# Designing a minibinder against a bacterial sugar fermentation stimulation protein homolog

The target, a bacterial sugar fermentation stimulation protein homolog or possibly one domain of it: MLIQKNGLVPGIILKRYKRFLADVELPGGEIITAHCTNTGTMASSWEPGDAVLLEPSANPARKLAYTWLACKRAGTWVGVETGMPNRVVAEAARQDRLPGLPGLHSVLTEQKYGDERSRIDVLARDASDRCVYIEVKNTTLRVGDLACFPDAVSLRGAKHLRELRAMVRLGHRAAIVFFAHRGDVTGFDAAREIDADYAAELDRALAGGVEILPQAVALEARPGPGGLWTLAWDLPGVLPWRRRV

The starting minibinder, 92 residues long: MSEEERRIRAQLDAIADGSAYALLQIYKNGKPNSERAQRTERRLAIANEAYEGGDMSGVEAIARRRGISVQEAVDLLLEATRETLEEVEAEQ

Backbone model:
Amino acid sequence: MLIQKNGLVPGIILKRYKRFLADVELPGGEIITAHCTNTGTMASSWEPGDAVLLEPSANPARKLAYTWLACKRAGTWVGVETGMPNRVVAEAARQDRLPGLPGLHSVLTEQKYGDERSRIDVLARDASDRCVYIEVKNTTLRVGDLACFPDAVSLRGAKHLRELRAMVRLGHRAAIVFFAHRGDVTGFDAAREIDADYAAELDRALAGGVEILPQAVALEARPGPGGLWTLAWDLPGVLPWRRRV
Amino acid sequence: MSEEERRIRAQLDAIADGSAYALLQIYKNGKPNSERAQRTERRLAIANEAYEGGDMSGVEAIARRRGISVQEAVDLLLEATRETLEEVEAEQ
Repeated sequence: MLIQKNGLVPGIILKRYKRFLADVELPGGEIITAHCTNTGTMASSWEPGDAVLLEPSANPARKLAYTWLACKRAGTWVGVETGMPNRVVAEAARQDRLPGLPGLHSVLTEQKYGDERSRIDVLARDASDRCVYIEVKNTTLRVGDLACFPDAVSLRGAKHLRELRAMVRLGHRAAIVFFAHRGDVTGFDAAREIDADYAAELDRALAGGVEILPQAVALEARPGPGGLWTLAWDLPGVLPWRRRV
Repeated sequence: MSEEERRIRAQLDAIADGSAYALLQIYKNGKPNSERAQRTERRLAIANEAYEGGDMSGVEAIARRRGISVQEAVDLLLEATRETLEEVEAEQ
């Protein structure tokens, strides 16, 4: 595995409201409110009554003591916390274990690039010391057995695709990783029915030499001592892009 | 990441936490659609999107619109969070 979190608290989600608040029933019946960092609709990521995993804060100054990390959907785990995709991809790059992008080294994160005020999620060099610009998209919408992106109109996402194309035109490599943050998908497609402009920009990015790398994500949750859980992330391989017809 | 960038990320975490707590208290007080709830939710969205290497564009737009630095925009968000927290805690 690439990253593991320990000491997680299990619970049952009761509701999500105001996007950022989730009421969770803990073992023993106490109801707490957890922070939900996800800004999206989360349309296929949770329902009331689902099992969840919460990360307790190590910072005693925090007013909400828990962050919602994952939700169990039909026997598999869906990751809902939005900071983990970048961390997992960066760690995979550092370990030379990012599927579809072998030989990476000199890994940096959150670097400004181009003549825009944008930051690239991961910047690395390949075996030929060529710069590789890597954007990461948390991808949790499930349509059939496909992970689909985006789950809402994504103007910033379309801008990122154009910026990646610009890096290829300057002689660099550029890639977009669709981080399929759930274990129950066998492929990827753009969610054209939600954001046709993004889907068109993705096609242009592919044609322009941007590498499109949907990633299978292995989420493994295990109970441990004291009723606490672990959650581990790994990247076993690239998912096929299966354009729906 | 520079020490300035680490500080800004910690500050954004504090904005997100404080805004989420304030939003919860406003919700419990029966005013989930008030102007204060809406402003608090917008602030929280900006902080969550920027958190842990995310999208800084919301913070940067504030800085651009006001002609101030990114750090100064974060300071404004921190102050707004603190003011909202004081208001909701006084109502408890």

The site is rich in positive charge. It includes target K18, R19, R62, K63 and R117 in loops, R119 on a strand and R156 in a helix. Target F20, L21 and L64 offer hydrophobic surface, while H35, T37 and T39 form a more polar patch. The binder meets this site mainly through its first two helices, with smaller contributions from its loops and helices 3 and 4.

Every structure and binding outcome here is computed, and none is measured in an experiment. Each step makes one or more swaps in the working design, meaning the best binder so far, and is compared with it.

## Step 1: Y21H and L44Q

Q: Suppose someone swaps in Y21H and L44Q. Is that a predicted upgrade for binding?

A: No, a large predicted downgrade. Binder Y21, in helix 1, normally rests against target K63, and binder L44, in helix 2, against target F20. The variant has no reliably placed complex, so its contacts cannot be read. Histidine offers a smaller ring than tyrosine, and glutamine is a polar partner for a phenyl ring. Either change could be responsible, and both are dropped.

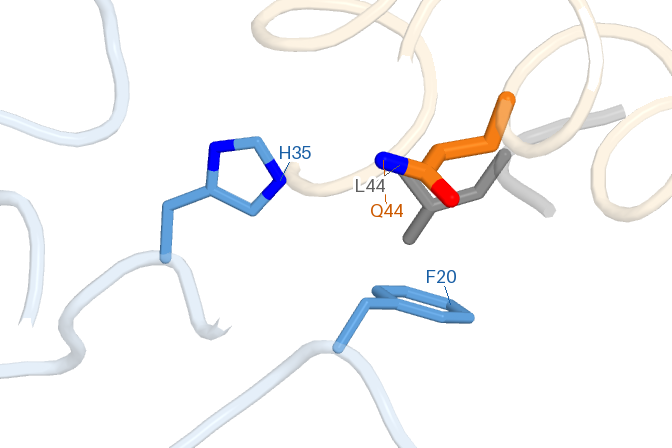
Binder swap L44Q near target F20 and H35, with the old side chain gray, the new one orange and target residues blue. The close-ups each come from a single predicted structure, whose polar contacts are dashed; the text follows the consensus of the predictions, so the two can differ.

## Step 2: A45Y and E49D

Q: I need a binder at least as good as the working design. Is the A45Y, E49D variant expected to clear that bar?

A: No, it is predicted to fall far short. In helix 2, binder A45 sits against target F20, and binder E49 forms a salt bridge with target R156. The variant docks differently, with Y45 lying on target K18 and D49 lacking a lasting partner. Tyrosine may be too bulky beside F20, or aspartate too short to reach R156. Neither swap is kept.

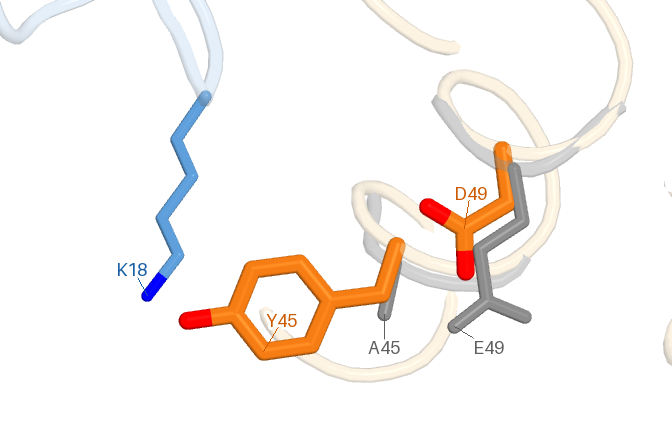
A45Y and E49D with target K18, the old binder laid onto the new pose.

## Step 3: M56Y and R64E

Q: Relative to the working design, are M56Y and R64E expected to raise or lower binding?

A: Raise it, most likely. Binder R64, in helix 3, lies against target R117, putting like charges together. E64 turns that encounter into a salt bridge. In the preceding loop, binder M56 only grazes target R119, whereas Y56 packs against it, as a flat ring can against arginine.

Elsewhere, binder N48 gains a hydrogen bond to the backbone of target T37, and binder E52 is no longer close to the like charge of target E81. Binder L24 loses touch with target L21. Both swaps make chemical sense, but their shares of the gain cannot be separated. The pair enters the working design.

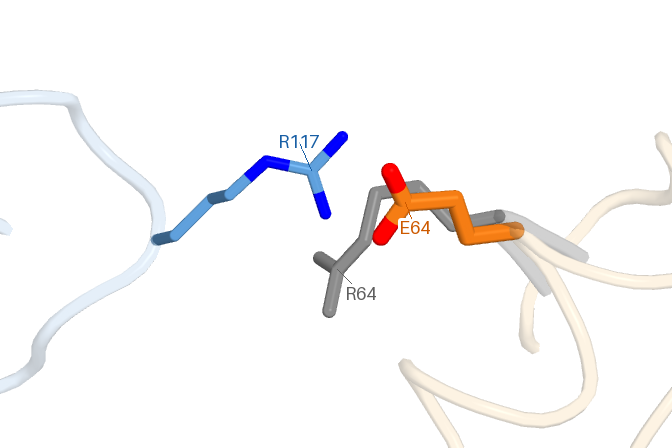
Binder swap R64E beside target R117.

## Step 4: Y21L

Q: Is Y21L something I'd regret ordering, going by predicted binding?

A: Probably, since predicted binding gets much worse. With leucine replacing the helix 1 tyrosine that leans on target K63, no dependable docking emerges. This swap comes alone, so hydrophobic character is evidently not enough here. A broad aromatic face may suit the lysine's long chain and charged tip better. Y21 stays.

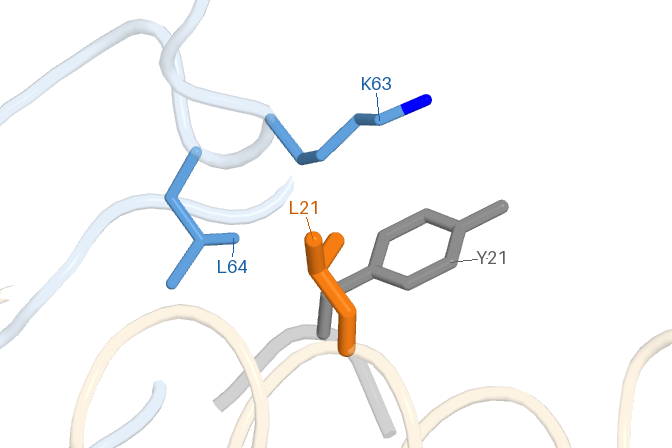
Binder swap Y21L near target K63 and L64.

## Step 5: A10S and R36L

Q: Do A10S and R36L make this a weaker binder in the predictions?

A: Yes, it is modelled as weaker. Neither binder A10, in helix 1, nor binder R36, in helix 2, has a persistent target contact to lose. Yet the variant takes another pose, in which S10 brushes target V153 and I194 and L36 still has no regular partner. The contacts do not explain the decline, and both swaps are discarded.

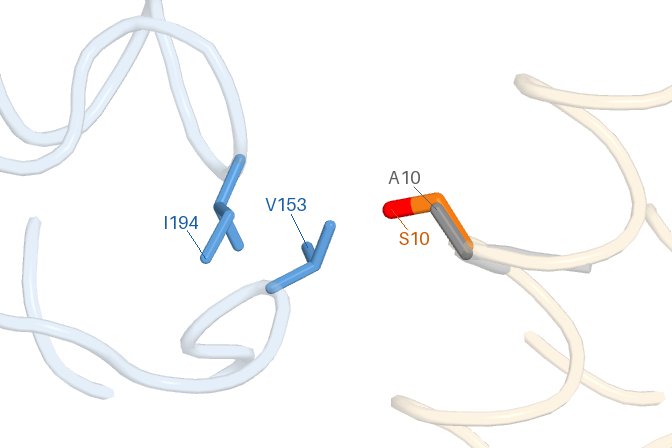
A10S with target V153 and I194, the old binder laid onto the new pose.

## Step 6: E5R and D13G

Q: Is predicted complex formation favored or disfavored by E5R and D13G?

A: Strongly disfavored in the prediction. Both swaps remove helix 1 salt bridges, binder E5 with target R119 and binder D13 with target R62. The binder repositions, leaving R5 without a stable contact and G13 just skimming target R19. Losing acids and adding a base plausibly suits this positive surface poorly, and glycine may also loosen the helix. The working design is unchanged.

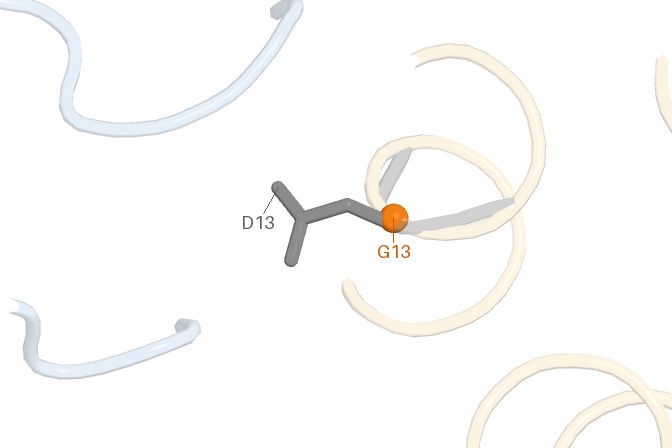
D13G, with the old binder laid onto the new pose and no target residue close enough to draw.

## Step 7: D17Y

Q: Suppose someone swaps in D17Y. Is that expected to upgrade binding?

A: No, the prediction is a steep downgrade. Binder D17, in helix 1, nestles against target R62 and K63, pairs with the charge of R62 and hydrogen-bonds to the backbone of target K63 and L64. In the variant's altered pose, Y17 instead lies against target T39 and G40, with a backbone hydrogen bond to T39. A compact carboxylate probably fits the 62–64 loop better than a large neutral ring does. D17 is retained.

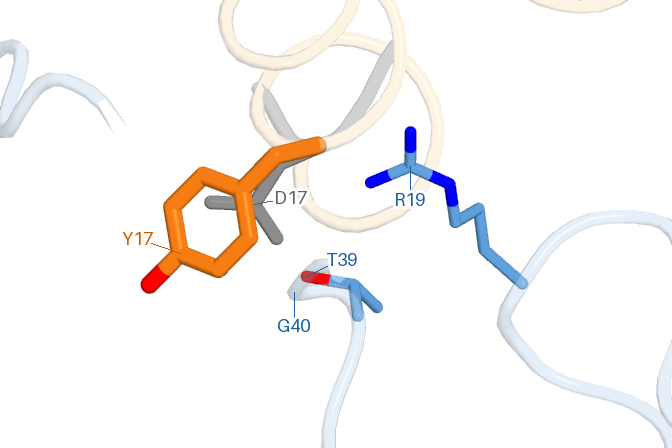
D17Y with target R19, T39 and G40, the old binder laid onto the new pose.

## Step 8: Y21W

Q: I need a binder that at least equals the working design. Does Y21W clear that bar in the predictions?

A: Yes, its predicted binding is about the same. Binder W21 lies against target K63 just as tyrosine does, although the salt bridge between binder E64 and target R117 disappears. Set beside the leucine result, this suggests that a large aromatic ring is what counts at position 21. With no clear gain, the working design keeps Y21.

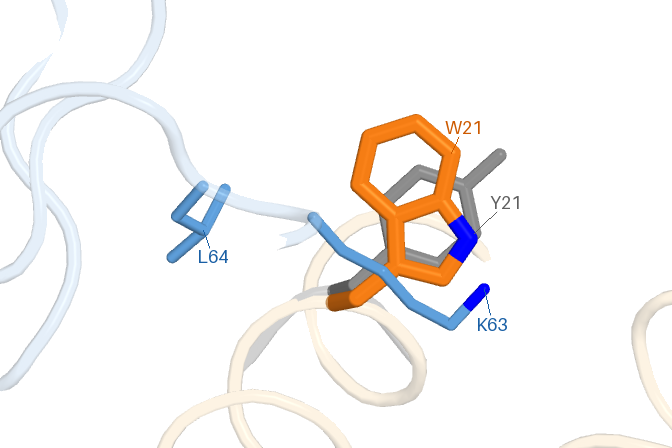
Binder swap Y21W near target K63 and L64.

## Step 9: Y21E and E64D

Q: Compared with the working design, should Y21E and E64D raise or lower predicted binding?

A: Most likely lower it, and by a lot. No trustworthy complex is modelled. Glutamate might look like a natural partner for target K63, but it removes the ring at binder position 21. In helix 3, aspartate shortens the acid that reaches target R117. The result fits an aromatic preference at 21, though E64D may contribute. Both are set aside.

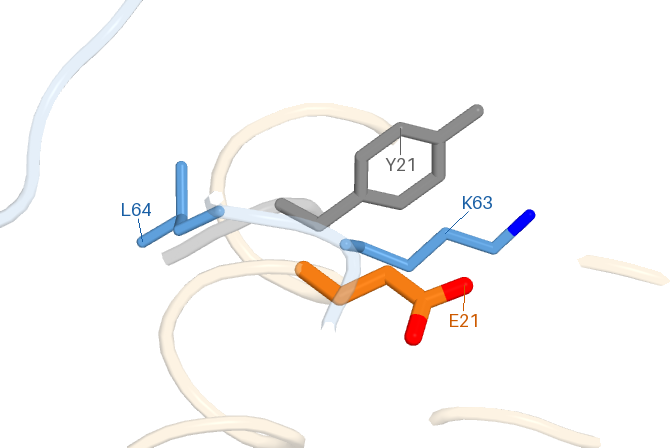
Binder swap Y21E near target K63 and L64.

## Step 10: D17I and Y51L

Q: Would I regret ordering D17I with Y51L, as far as computed binding goes?

A: Probably, because computed binding drops sharply and the binder's placement becomes uncertain. Isoleucine cannot make binder D17's side-chain hydrogen bonds to the target's 62–64 loop. In the working design, binder Y51 in helix 2 covers target H35 and T37, hydrogen-bonds to target R62 and shares a backbone hydrogen bond with target G83. Leucine has neither its ring nor its hydroxyl. Either loss could matter, and neither swap is carried forward.

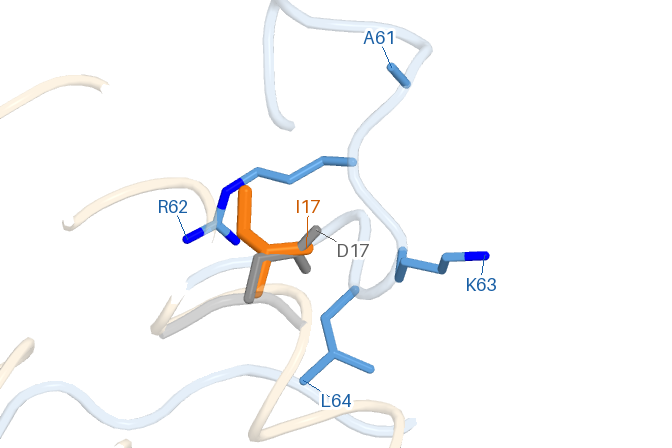
D17I with target A61, R62, K63 and L64, the variant laid onto the earlier design's pose.

## Step 11: A20D and Y51R

Q: Are A20D and Y51R predicted to make this binder weaker?

A: Yes, far weaker by prediction, with no credible pose to inspect. Binder A20, in helix 1, makes a small nonpolar contact with target L64, where aspartate would place a charge against a hydrocarbon. Y51R replaces the ring over target H35 and T37 and could bring positive charge close to target R62. Both explanations are plausible, and neither is isolated. A20 and Y51 remain.

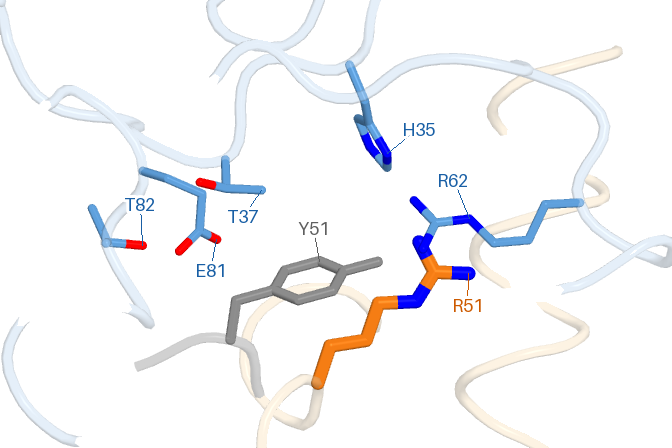
Binder swap Y51R near target H35, T37, R62, E81 and T82.

## Step 12: L23V

Q: Does L23V favor or disfavor complex formation in the model?

A: It is predicted to disfavor it. Binder L23, in helix 1, reaches target K18 and L21. V23 touches target F20 instead, in a changed pose. Valine is shorter and less comfortable in a helix, so it may fail to fill the space that leucine occupies. The working design keeps L23.

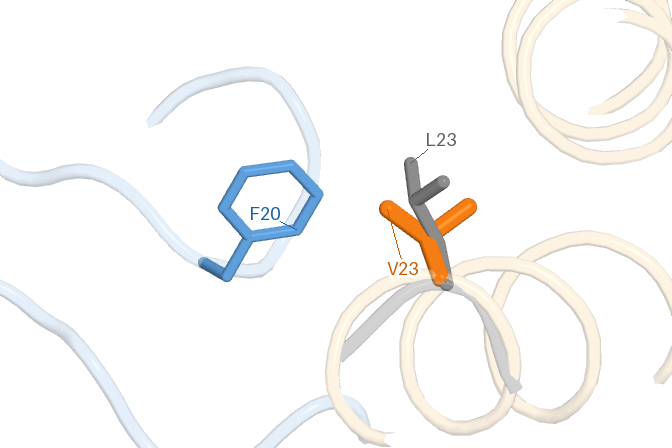
L23V with target F20, the old binder laid onto the new pose.

## Step 13: R9K and L85K

Q: Suppose R9K and L85K are swapped in. Is that an upgrade for predicted binding?

A: No, an expected downgrade. Binder R9, in helix 1, forms a salt bridge with target E110, and binder L85, in helix 4, rests on target K63. The variant sits differently, and neither new lysine holds a target contact. K9 keeps the charge but lacks arginine's forked hydrogen-bonding group, while K85 may be repelled by K63. Blame cannot be divided, and both swaps are left behind.

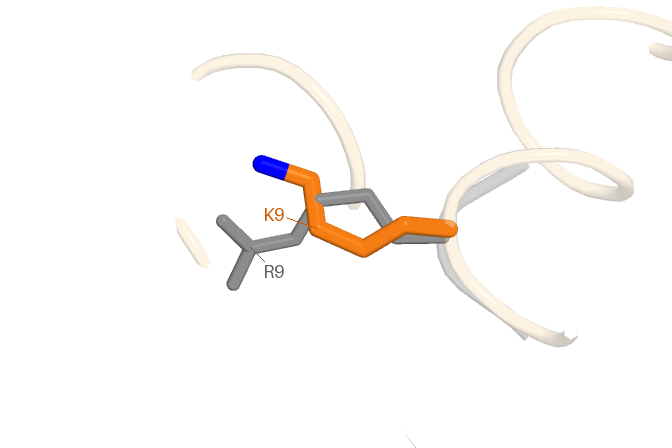
R9K, with the old binder laid onto the new pose and no target residue near enough to show.

## Step 14: D17S and L23W

Q: I need to match or beat the working design. Is the D17S, L23W variant expected to manage it?

A: No, it misses by a wide predicted margin and has no well-defined docking. At binder position 17, serine can hydrogen-bond but lacks aspartate's charge and reach toward the target's 62–64 loop. At binder position 23, tryptophan may crowd target K18 and L21. Either helix 1 swap could account for the result, and neither is adopted.

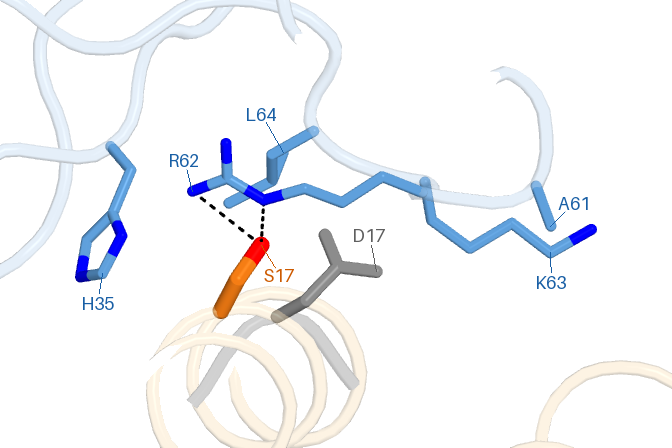
Binder swap D17S near target H35, A61, R62, K63 and L64.

## Step 15: E52Y

Q: Against the working design, is E52Y expected to raise or lower binding?

A: Most likely raise it. Binder E52, in helix 2, touches target T82 and has a backbone hydrogen bond with target N86. Y52 instead spreads across target H35, T37, E81 and G83. The neutral ring probably helps by covering more of this patch, and it can sit against E81 without charge repulsion.

Other contacts shift too. Binder Y21 adds target L64, binder L24 regains target L21, and binder E49 hydrogen-bonds to target T39. Binder E5 and D17 lose their salt bridges to target R119 and R62, respectively, and binder Y27 loses its hydrogen bond to target K15. E52Y joins the working design.

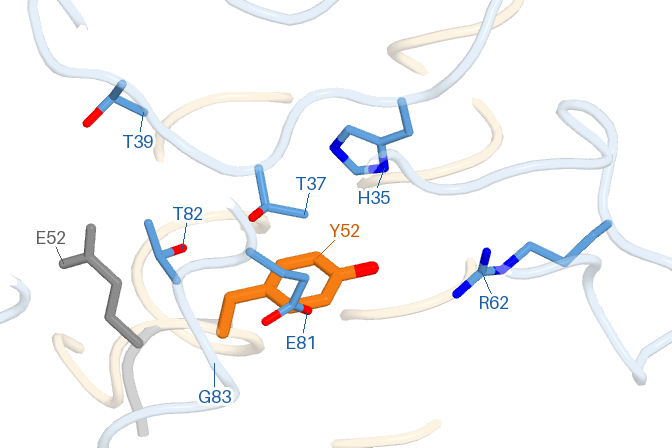
Binder swap E52Y among target H35, T37, T39, R62, E81, T82 and G83.

## Step 16: D17Y

Q: With Y52 in place, is D17Y an order I'd regret on predicted binding?

A: Probably, as predicted binding is again much worse. This time binder Y17 stays at the same loop and keeps the hydrogen bonds to the backbone of target K63 and L64. It lies against target R62 and L64, where D17 lies against R62 and K63, and binder N48 loses contact with target F20. These modest changes do not explain so large a drop, though losing negative charge near a basic loop may contribute. D17 stays.

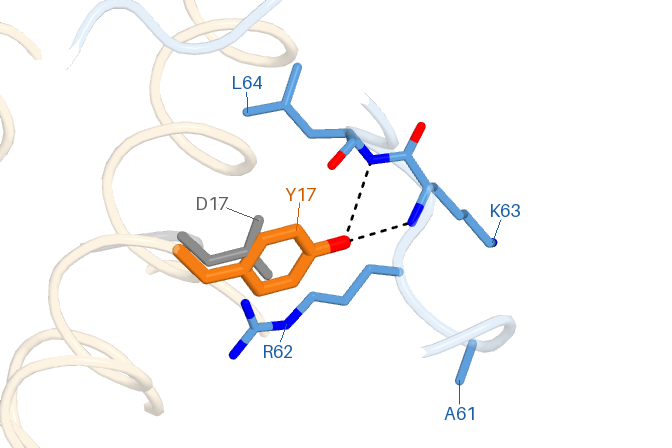
Binder swap D17Y near target A61, R62, K63 and L64.

## The resulting design

The best design carries M56Y, R64E and E52Y: MSEEERRIRAQLDAIADGSAYALLQIYKNGKPNSERAQRTERRLAIANEAYYGGDYSGVEAIAERRGISVQEAVDLLLEATRETLEEVEAEQ

It is predicted to bind far better than the starting binder, and its interface is modelled with confidence.

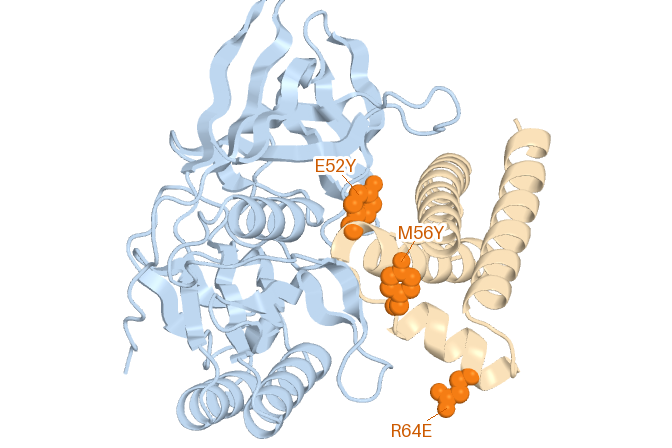
The whole final complex, with the target pale blue, the binder pale orange and side chains that differ from the start as orange spheres.

## What this target wants from a binder

Along binder helix 1, the predictions favor aspartate at 17 for the target's 62–64 loop, a large aromatic at 21 against target K63, and leucine at 23 against target K18 and L21. In helix 2, they favor tyrosine over glutamate at 52, covering the patch around target H35 and T37. Single swaps support each of these choices.

Other preferences rest on paired swaps and modelled contacts. Binder Y56 and E64 are favored together, facing target R119 and R117. Nonpolar binder A20 meets target L64, while binder L44 and A45 meet target F20, and binder N48 hydrogen-bonds to target H35 and T37. Binder Y51 is worth keeping, although both its replacements come with another swap. Binder acids D13, E41, D55 and E89 pair with target R62, K18 and R19, R156, and K63, respectively, and binder R9 pairs with target E110.

The predictions argue against tyrosine at 17, giving up the large ring at 21 and shortening L23. More tentatively, they discourage stripping acids from helix 1, adding bulk or polarity beside target F20, and facing the target's arginines and lysines with more positive charge.